Researcher: The target is a globin-like protein from Spirurina, a group of parasitic nematodes. The assignment is inferred by orthology to a C. elegans protein, and the sequence may be only one domain of it.
Target: MLACHALADMQDDPSTFKAYSREIIDRHLRMNIHLEPKWWNDFWQIFLEFLETKGPVDDATKKAWLELGKQFSDECLAHLKNLGQPH
Starting nanobody, numbered straight along the chain: QVQLVESGGGLVQAGGSLRLSCAASRSDVFIYTMGWYRQAPGKQRELVADINRRGSTNYADSVKGRFTIARDNAKNTAYLQMNSLKPEDTAVYYCNAFDFEEGFEYLWGQGTQVTVSS

The predicted pose of the binder on its target:
Amino acid sequence: MLACHALADMQDDPSTFKAYSREIIDRHLRMNIHLEPKWWNDFWQIFLEFLETKGPVDDATKKAWLELGKQFSDECLAHLKNLGQPH
Amino acid sequence: QVQLVESGGGLVQAGGSLRLSCAASRSDVFIYTMGWYRQAPGKQRELVADINRRGSTNYADSVKGRFTIARDNAKNTAYLQMNSLKPEDTAVYYCNAFDFEEGFEYLWGQGTQVTVSS
Repeated sequence: MLACHALADMQDDPSTFKAYSREIIDRHLRMNIHLEPKWWNDFWQIFLEFLETKGPVDDATKKAWLELGKQFSDECLAHLKNLGQPH
Repeated sequence: QVQLVESGGGLVQAGGSLRLSCAASRSDVFIYTMGWYRQAPGKQRELVADINRRGSTNYADSVKGRFTIARDNAKNTAYLQMNSLKPEDTAVYYCNAFDFEEGFEYLWGQGTQVTVSS
């Protein structure tokens, strides 16, 4: 299952979206993996570039992914900050 | 499922060079970052270098100027050129990749021994 589709399915449920986003961070920290701040700045843009290699992506779809990506990134960075981790 | 296939390790004299390769088993999946960590006996695993799909790189301070990472996005393959090798570079080198499609997981290769003799 693609994690990005799971996030999109949760977008209308803020508490579930928040919990899922935080679990992703917690999982990586348990594995001693720290996602650096520049990772968050470029990740979603680069994902859209990849999707475009598979076919045209209209502007409304790009906007929706970037909005979802911002929500996800903001929640992940806030969680890292709360945990005293590099963010 | 995506697997990482590593090659290029071995024994080399100080001052020598090696080139490591790491290929994802599928070229049609989104791999955000690819790179290498290394672990010497009795030490923690440390980042050596990584690179994202746009070519943005990170290097450990201890390898800057000596190691170069590059990536072929069409093949989902990364290359680490290691020049001016020192005995301190001796370690097991693990390729890693960030696999977005399987739940934001890092994938790890089997590890490749690099030994630099004086």
Every structure and every binding outcome discussed here is computed; nothing has been measured at the bench.

Researcher: The first trial is Y106W, in CDR3. Is binding impaired by it?

Modeller: Tyr106 of the binder packs on the target's His28 and Ile33. As for impairment, no: predicted binding is preserved, and the baseline stays as it was. Trp106 still packs on His28 and Ile33, adds Leu35 and Trp39, and hydrogen-bonds to His28. Elsewhere, binder Arg54 loses its salt bridge with Asp42. The likely reason for the tie is that one large aromatic replaces another.

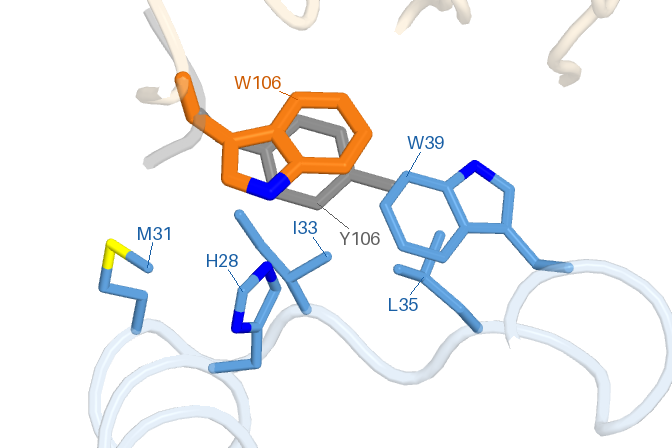
Y106W beside target residues His28, Met31, Ile33, Leu35 and Trp39, with the old side chain in gray, the new one in orange and the target in blue. Each close-up shows one of several predicted models, with close polar atoms joined by dashes; only those that persist from model to model count as bonds in the text.

Researcher: Next is R54K, in CDR2. Would that be a step backward for this binder?

Modeller: Arg54 forms salt bridges with the target's Asp42 and Glu49 and packs on Ile46. The swap is predicted to be more like standing still, so Arg54 remains in the baseline. Lys54 gives up Asp42 but keeps Glu49 and Ile46. Presumably the retained positive charge is what matters most here.

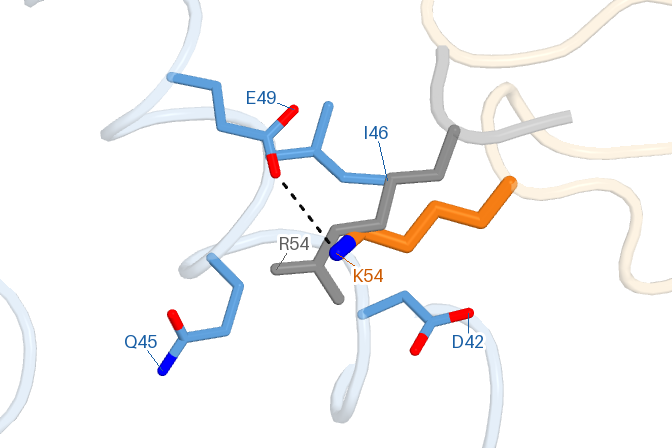
R54K beside target residues Asp42, Gln45, Ile46 and Glu49.

Researcher: Now N52R, also in CDR2. Claim: this variant and the baseline bind the target about equally. True or false?

Modeller: Asn52 only grazes the target's Asp42 and Ile46. The claim is false by prediction: the variant binds far worse, and the baseline is unchanged. The model can't place the Arg52 variant reliably, so there are no new contacts to interpret. Arginine's extra bulk may be hard to fit, even with an acidic residue nearby.

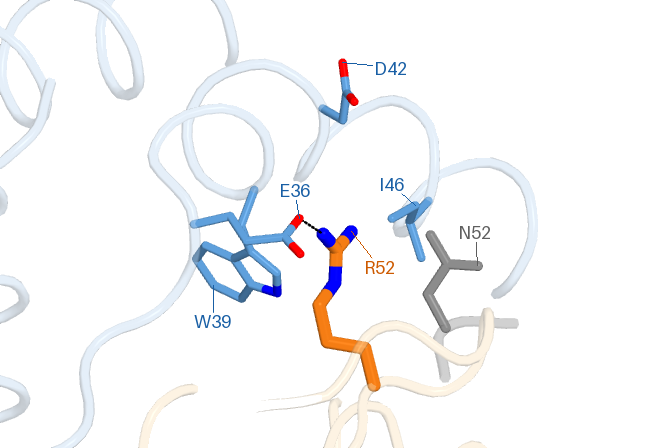
N52R beside target residues Glu36, Trp39, Asp42 and Ile46.

Researcher: Two CDR3 swaps come together here: E101D + E105F. If they were made, would binding to the target suffer?

Modeller: Glu101 lies lightly against the target's Met1, Leu2, Ala3 and Phe50, and Glu105 lightly against Arg27. Binding is expected to hold steady, and neither swap is carried forward. Asp101 keeps a loose touch on Met1, Leu2 and Ala3, while Phe105 now packs on Arg27. Both original side chains made only slight contact, which may be why the pair changes so little.

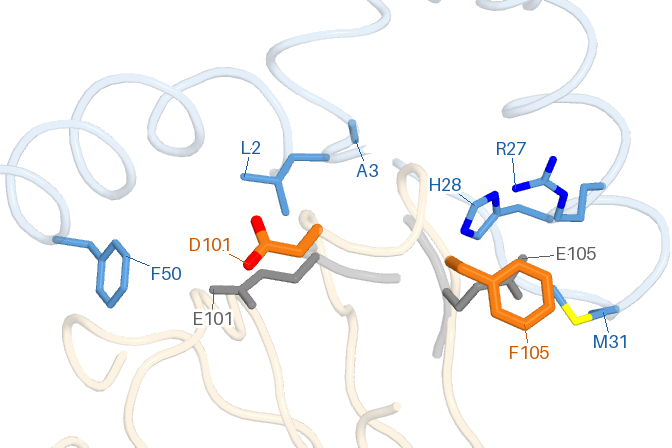
E101D + E105F beside target residues Leu2, Ala3, Arg27, His28, Met31 and Phe50.

Researcher: Another pair: F30D in CDR1 + R54L in CDR2. Gain, loss or no change?

Modeller: Phe30 packs on the target's Phe43, Ile46, Phe47 and Phe50; Arg54 has its salt bridges with Asp42 and Glu49 and its packing on Ile46. The prediction is a loss, and a large one, so both original residues stay. No trustworthy placement emerges for the variant. A charged Asp among greasy side chains and a lost positive charge near two acids could each hurt, but this trial can't divide the blame.

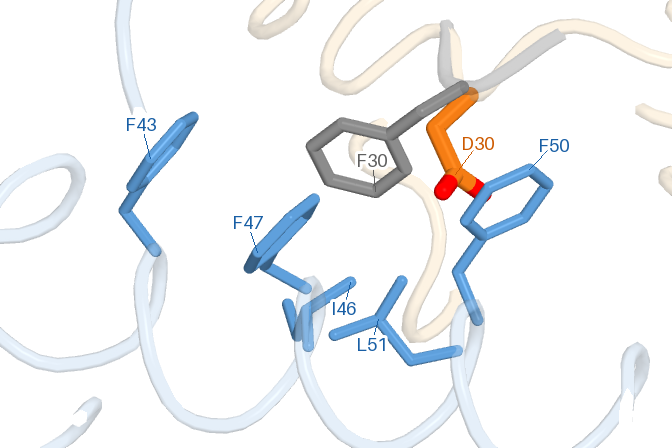
F30D, with the variant laid onto the earlier design's pose, beside target residues Phe43, Ile46, Phe47, Phe50 and Leu51.

Researcher: Say we engineered F30L into the binder, on its own. Gain, loss, or no real change in binding?

Modeller: The starting point is the same Phe30, set against Phe43, Ile46, Phe47 and Phe50 of the target. No real change is predicted, and Phe30 stays in the baseline. Leu30 keeps Phe47 and Phe50. Elsewhere, binder Arg45 gains a hydrogen bond to the backbone of Met31 and binder Asp50 one to His34, while Arg54 loses Asp42. Leucine is still greasy, which probably suits this patch well enough.

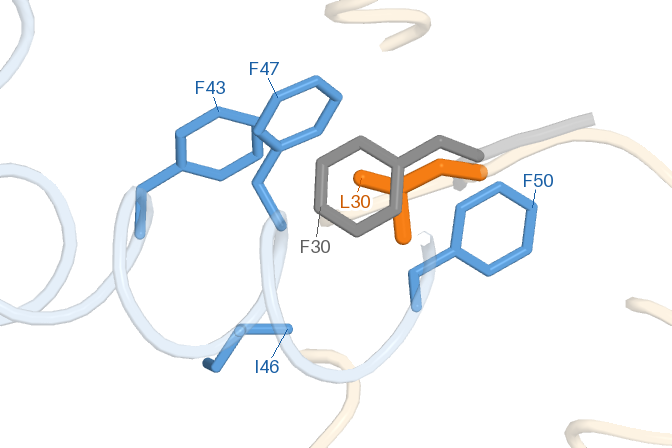
F30L beside target residues Phe43, Ile46, Phe47 and Phe50.

Researcher: Back to CDR3 for F104M. Is binding impaired by it?

Modeller: Phe104 packs on the target's Ala3, Leu7, Ile24 and Phe72. Not at all impaired: predicted binding is plainly enhanced, so Met104 enters the baseline. It packs on a different pair, Cys4 and Phe47, and binder Asn52 now packs on Ile46, though Arg54 loses Asp42. Methionine is greasy and flexible, which may help it settle, but the contacts alone don't fully explain the gain.

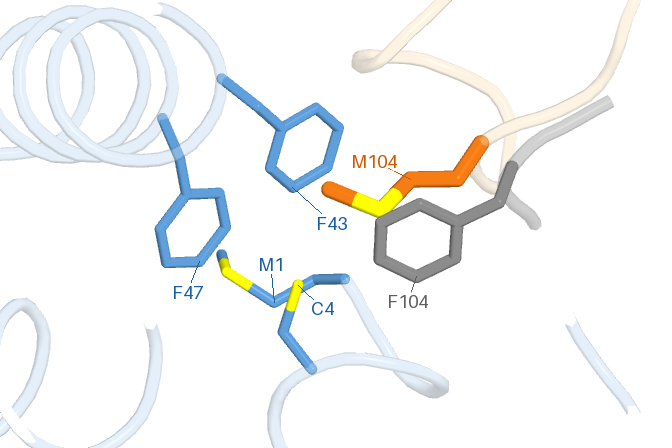
F104M, with the old binder laid onto the new pose, beside target residues Met1, Cys4, Phe43 and Phe47.

Researcher: With Met104 in place, the next trial is Y106F. Would that be a step backward for this binder?

Modeller: In this baseline, Tyr106 hydrogen-bonds to the target's His28 and packs on His28, Met31 and Ile33. Yes, binding is predicted to worsen, by a wide margin, and Tyr106 stays. Phe106 holds no steady contact with the target. The swap removes only a hydroxyl, so the lost hydrogen bond is the natural suspect. That fits with Y106W, which kept a hydrogen bond to His28 and held level.

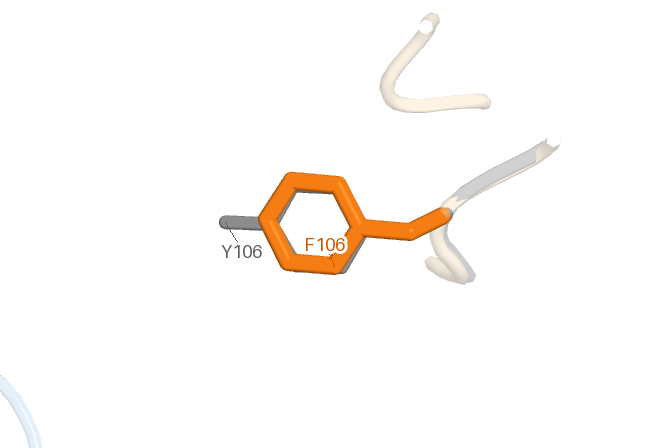
Y106F, with the old binder laid onto the new pose and no target residue close enough to be drawn.

Researcher: Two CDR2 swaps now, R54Y + S56R. Claim: this variant and the baseline bind the target about equally. True or false?

Modeller: Arg54 packs on the target's Ile46 and pairs with Glu49; Ser56 just brushes Lys38 and Asp42. False, on the predictions: the variant binds far worse, and the baseline keeps Arg54 and Ser56. Neither new side chain can be placed with confidence. Tyr54 lacks the charge that faces Glu49, and Arg56 brings a positive charge near Lys38, but the two effects can't be separated.

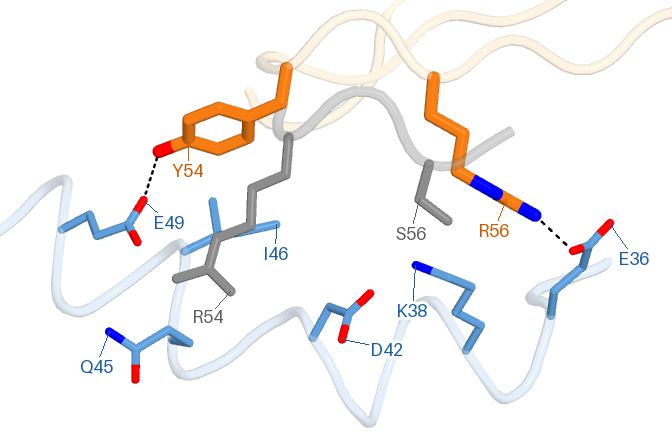
R54Y + S56R beside target residues Glu36, Lys38, Asp42, Gln45, Ile46 and Glu49.

Researcher: A CDR3 pair follows, F98L + M104F, the second restoring the starting residue. If both were made, would binding to the target suffer?

Modeller: Phe98 packs on the target's Trp39, and Met104 on Cys4 and Phe47. No, binding should actually improve, by a plain margin, and both swaps are carried forward. The binder shifts on the target. Leu98 merely skims His28 and Leu35, while Phe104 packs on Ala3, Ile24, Phe43 and Phe72. Binder Phe30 picks up Phe47, Thr33 picks up Leu35 and Asp50 picks up Trp39.

The new baseline differs from the starting design only by F98L, and it ranks above a design that itself outranked the start. So F98L looks favorable alongside Phe104, perhaps because a smaller side chain lets the binder resettle.

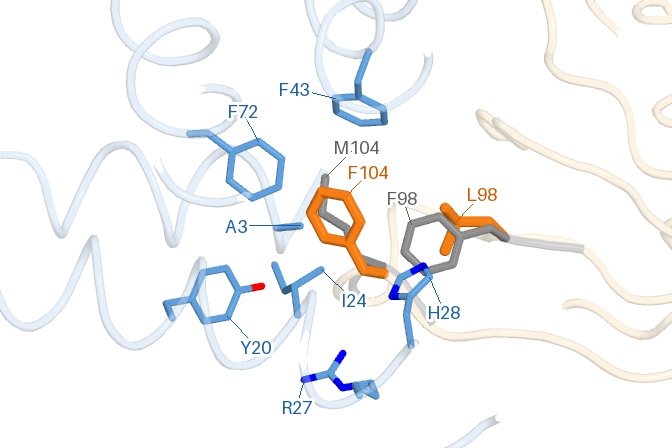
F98L + M104F, with the old binder laid onto the new pose, beside target residues Ala3, Tyr20, Ile24, Arg27, His28, Phe43 and Phe72.

Researcher: CDR2 again, with N52E. Gain, loss or no change?

Modeller: Asn52 now packs on the target's Trp39. A large loss is predicted, so Asn52 stays. Glu52 leaves Trp39 and has only a faint touch on Ile46, and binder Thr33 loses Leu35. Like Arg in the earlier trial, Glu is both larger than Asn and charged, and either property could be the problem.

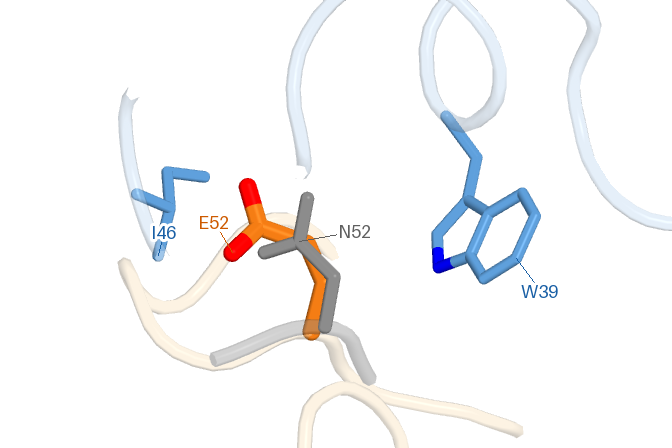
N52E beside target residues Trp39 and Ile46.

Researcher: Say we engineered F104Y into the binder. Gain, loss, or no real change in binding?

Modeller: Phe104 sits against the target's Ala3, Ile24, Phe43 and Phe72. The model expects a loss, again large, and the baseline keeps Phe104. The binder shifts: Tyr104 packs on Ala3, Cys4 and Phe47, binder Phe30 trades Phe47 for Glu49 and Thr53, and Thr33 loses Leu35. The added hydroxyl probably sits poorly in such a greasy spot.

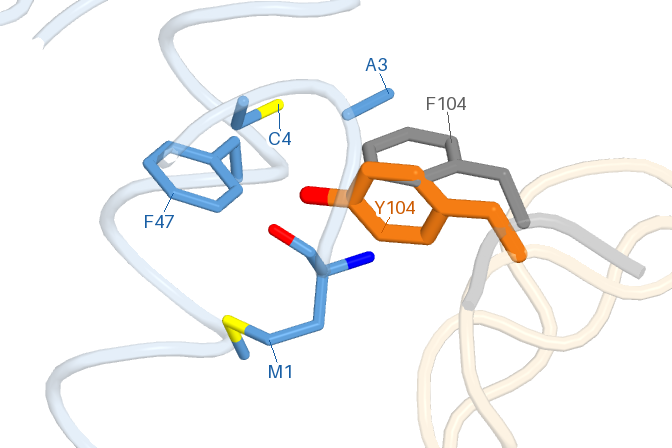
F104Y, with the old binder laid onto the new pose, beside target residues Met1, Ala3, Cys4 and Phe47.

Researcher: R54Y returns, this time with a CDR3 partner: R54Y + E101D. Is binding impaired by the pair?

Modeller: Arg54 packs on the target's Ile46 and pairs with Glu49. Glu101 packs on Met1 and shares a backbone-to-backbone hydrogen bond with Leu2. Yes, impaired, and severely, according to the model; neither swap is kept. Yet the new residues aren't idle. Tyr54 packs on Asp42, Gln45, Ile46 and Glu49 and hydrogen-bonds to Glu49, while Asp101 packs on Phe50 and forms a salt bridge with Lys54.

What goes wrong may lie elsewhere: the binder shifts, and Phe30 and Thr33 again lose Phe47 and Leu35. E101D was tolerated earlier beside E105F, so suspicion leans toward R54Y, without proof.

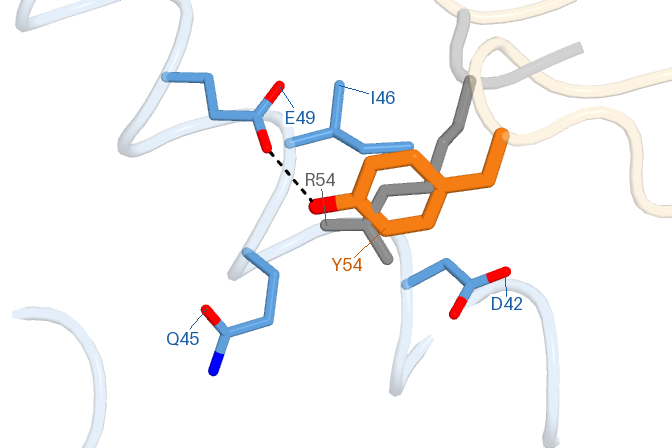
R54Y, from the R54Y + E101D variant, beside target residues Asp42, Gln45, Ile46 and Glu49.

Researcher: Position 104 once more, with F104W. Would that be a step backward for this binder?

Modeller: Phe104 still packs on the target's Ala3, Ile24, Phe43 and Phe72. No, the prediction is a plain step forward, and Trp104 joins the baseline. It holds Ile24, Phe43 and Phe72 and adds Trp40 in place of Ala3. A larger aromatic surface likely fills this greasy site better.

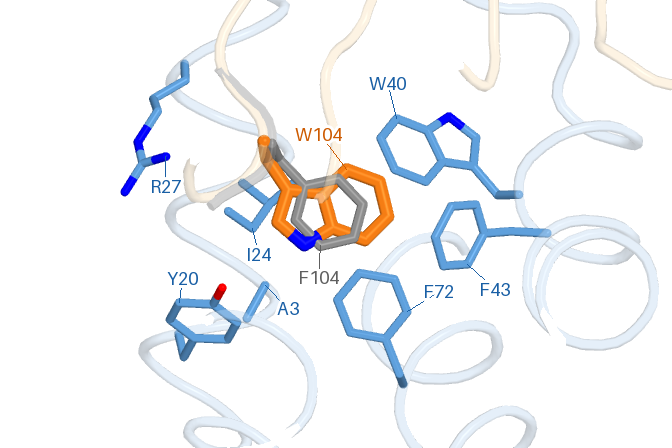
F104W beside target residues Ala3, Tyr20, Ile24, Arg27, Trp40, Phe43 and Phe72.

Researcher: And W104I at the same place? Claim: this variant and the baseline bind the target about equally. True or false?

Modeller: Trp104 packs on the target's Ile24, Trp40, Phe43 and Phe72. False; the variant is predicted to bind far worse, so Trp104 stays. Ile104 reaches Cys4 and Phe47 instead, the binder shifts, and Phe30 loses Phe43 and Phe47. Isoleucine is greasy but much smaller than Trp, and probably can't fill the same space.

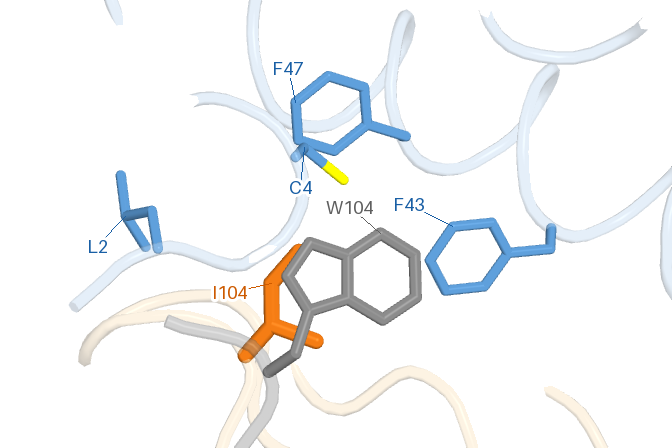
W104I, with the old binder laid onto the new pose, beside target residues Leu2, Cys4, Phe43 and Phe47.

Researcher: Then D50F, in CDR2. If it were made, would binding to the target suffer?

Modeller: Asp50 packs on the target's Trp39. Yes, binding would suffer badly by prediction, and Asp50 stays. Phe50 of the binder has little more than a glancing contact with Trp39. The binder shifts, with Phe30 losing Phe43 and Phe47 and Thr33 losing Leu35. Phenylalanine's bulk may be what disturbs the fit.

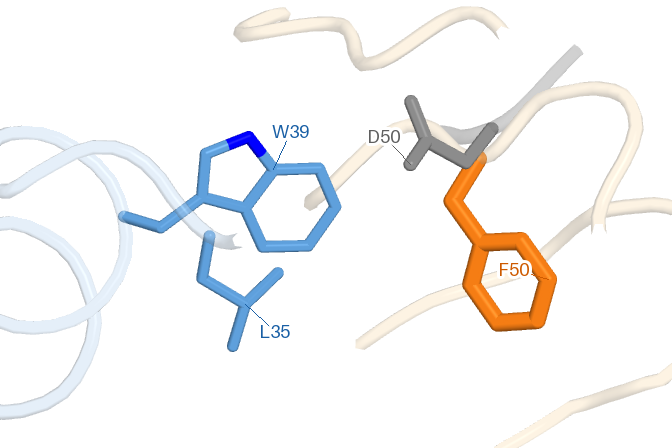
D50F beside target residues Leu35 and Trp39.

Researcher: So which design comes out on top?

Modeller: The baseline after F104W. It carries two changes from the start, F98L and F104W, and is predicted to bind far better than the starting design, with a confidently modelled interface.
Final design: QVQLVESGGGLVQAGGSLRLSCAASRSDVFIYTMGWYRQAPGKQRELVADINRRGSTNYADSVKGRFTIARDNAKNTAYLQMNSLKPEDTAVYYCNALDFEEGWEYLWGQGTQVTVSS

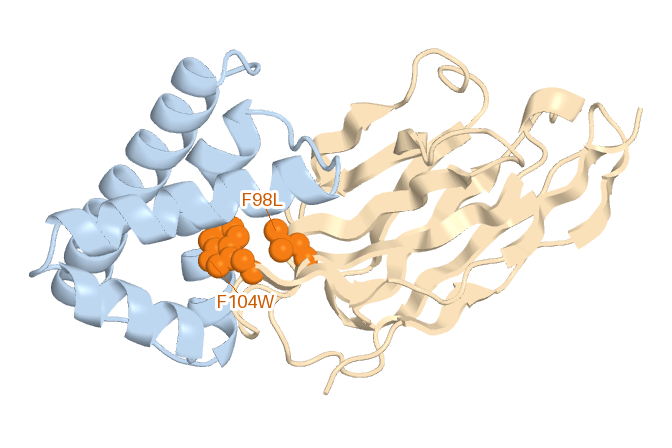
The whole final complex, with the target in pale blue, the binder in pale orange and the side chains that differ from the start as orange spheres.

Researcher: What does this target want from a binder?

Modeller: The predictions favor a greasy core with a few exact polar contacts around it. At 104, they favor a large aromatic, Trp over Phe, against Ile24, Trp40, Phe43 and Phe72. Tyr and Ile both fare badly there; Met helped only in an earlier baseline. At 30, a greasy side chain suits Phe47 and Phe50: Phe and Leu rank level, while Asp failed in company with R54L.

Position 106 calls for an aromatic that can also hydrogen-bond to His28, so Tyr or Trp, not Phe. Position 54 accepts Arg or Lys near Glu49; Leu and Tyr appeared only in failing pairs, so doubt remains. Near Trp39, keep Asn52 and Asp50: Arg or Glu at 52 and Phe at 50 all cost dearly. Leu98 looks better than Phe98, though it touches little itself.

Phe100 and Tyr32 also make broad contacts, but no trial varies them. And count more than local contacts: several poor variants gain some, yet lose the placement that sets Phe30 on Phe47 and Thr33 on Leu35.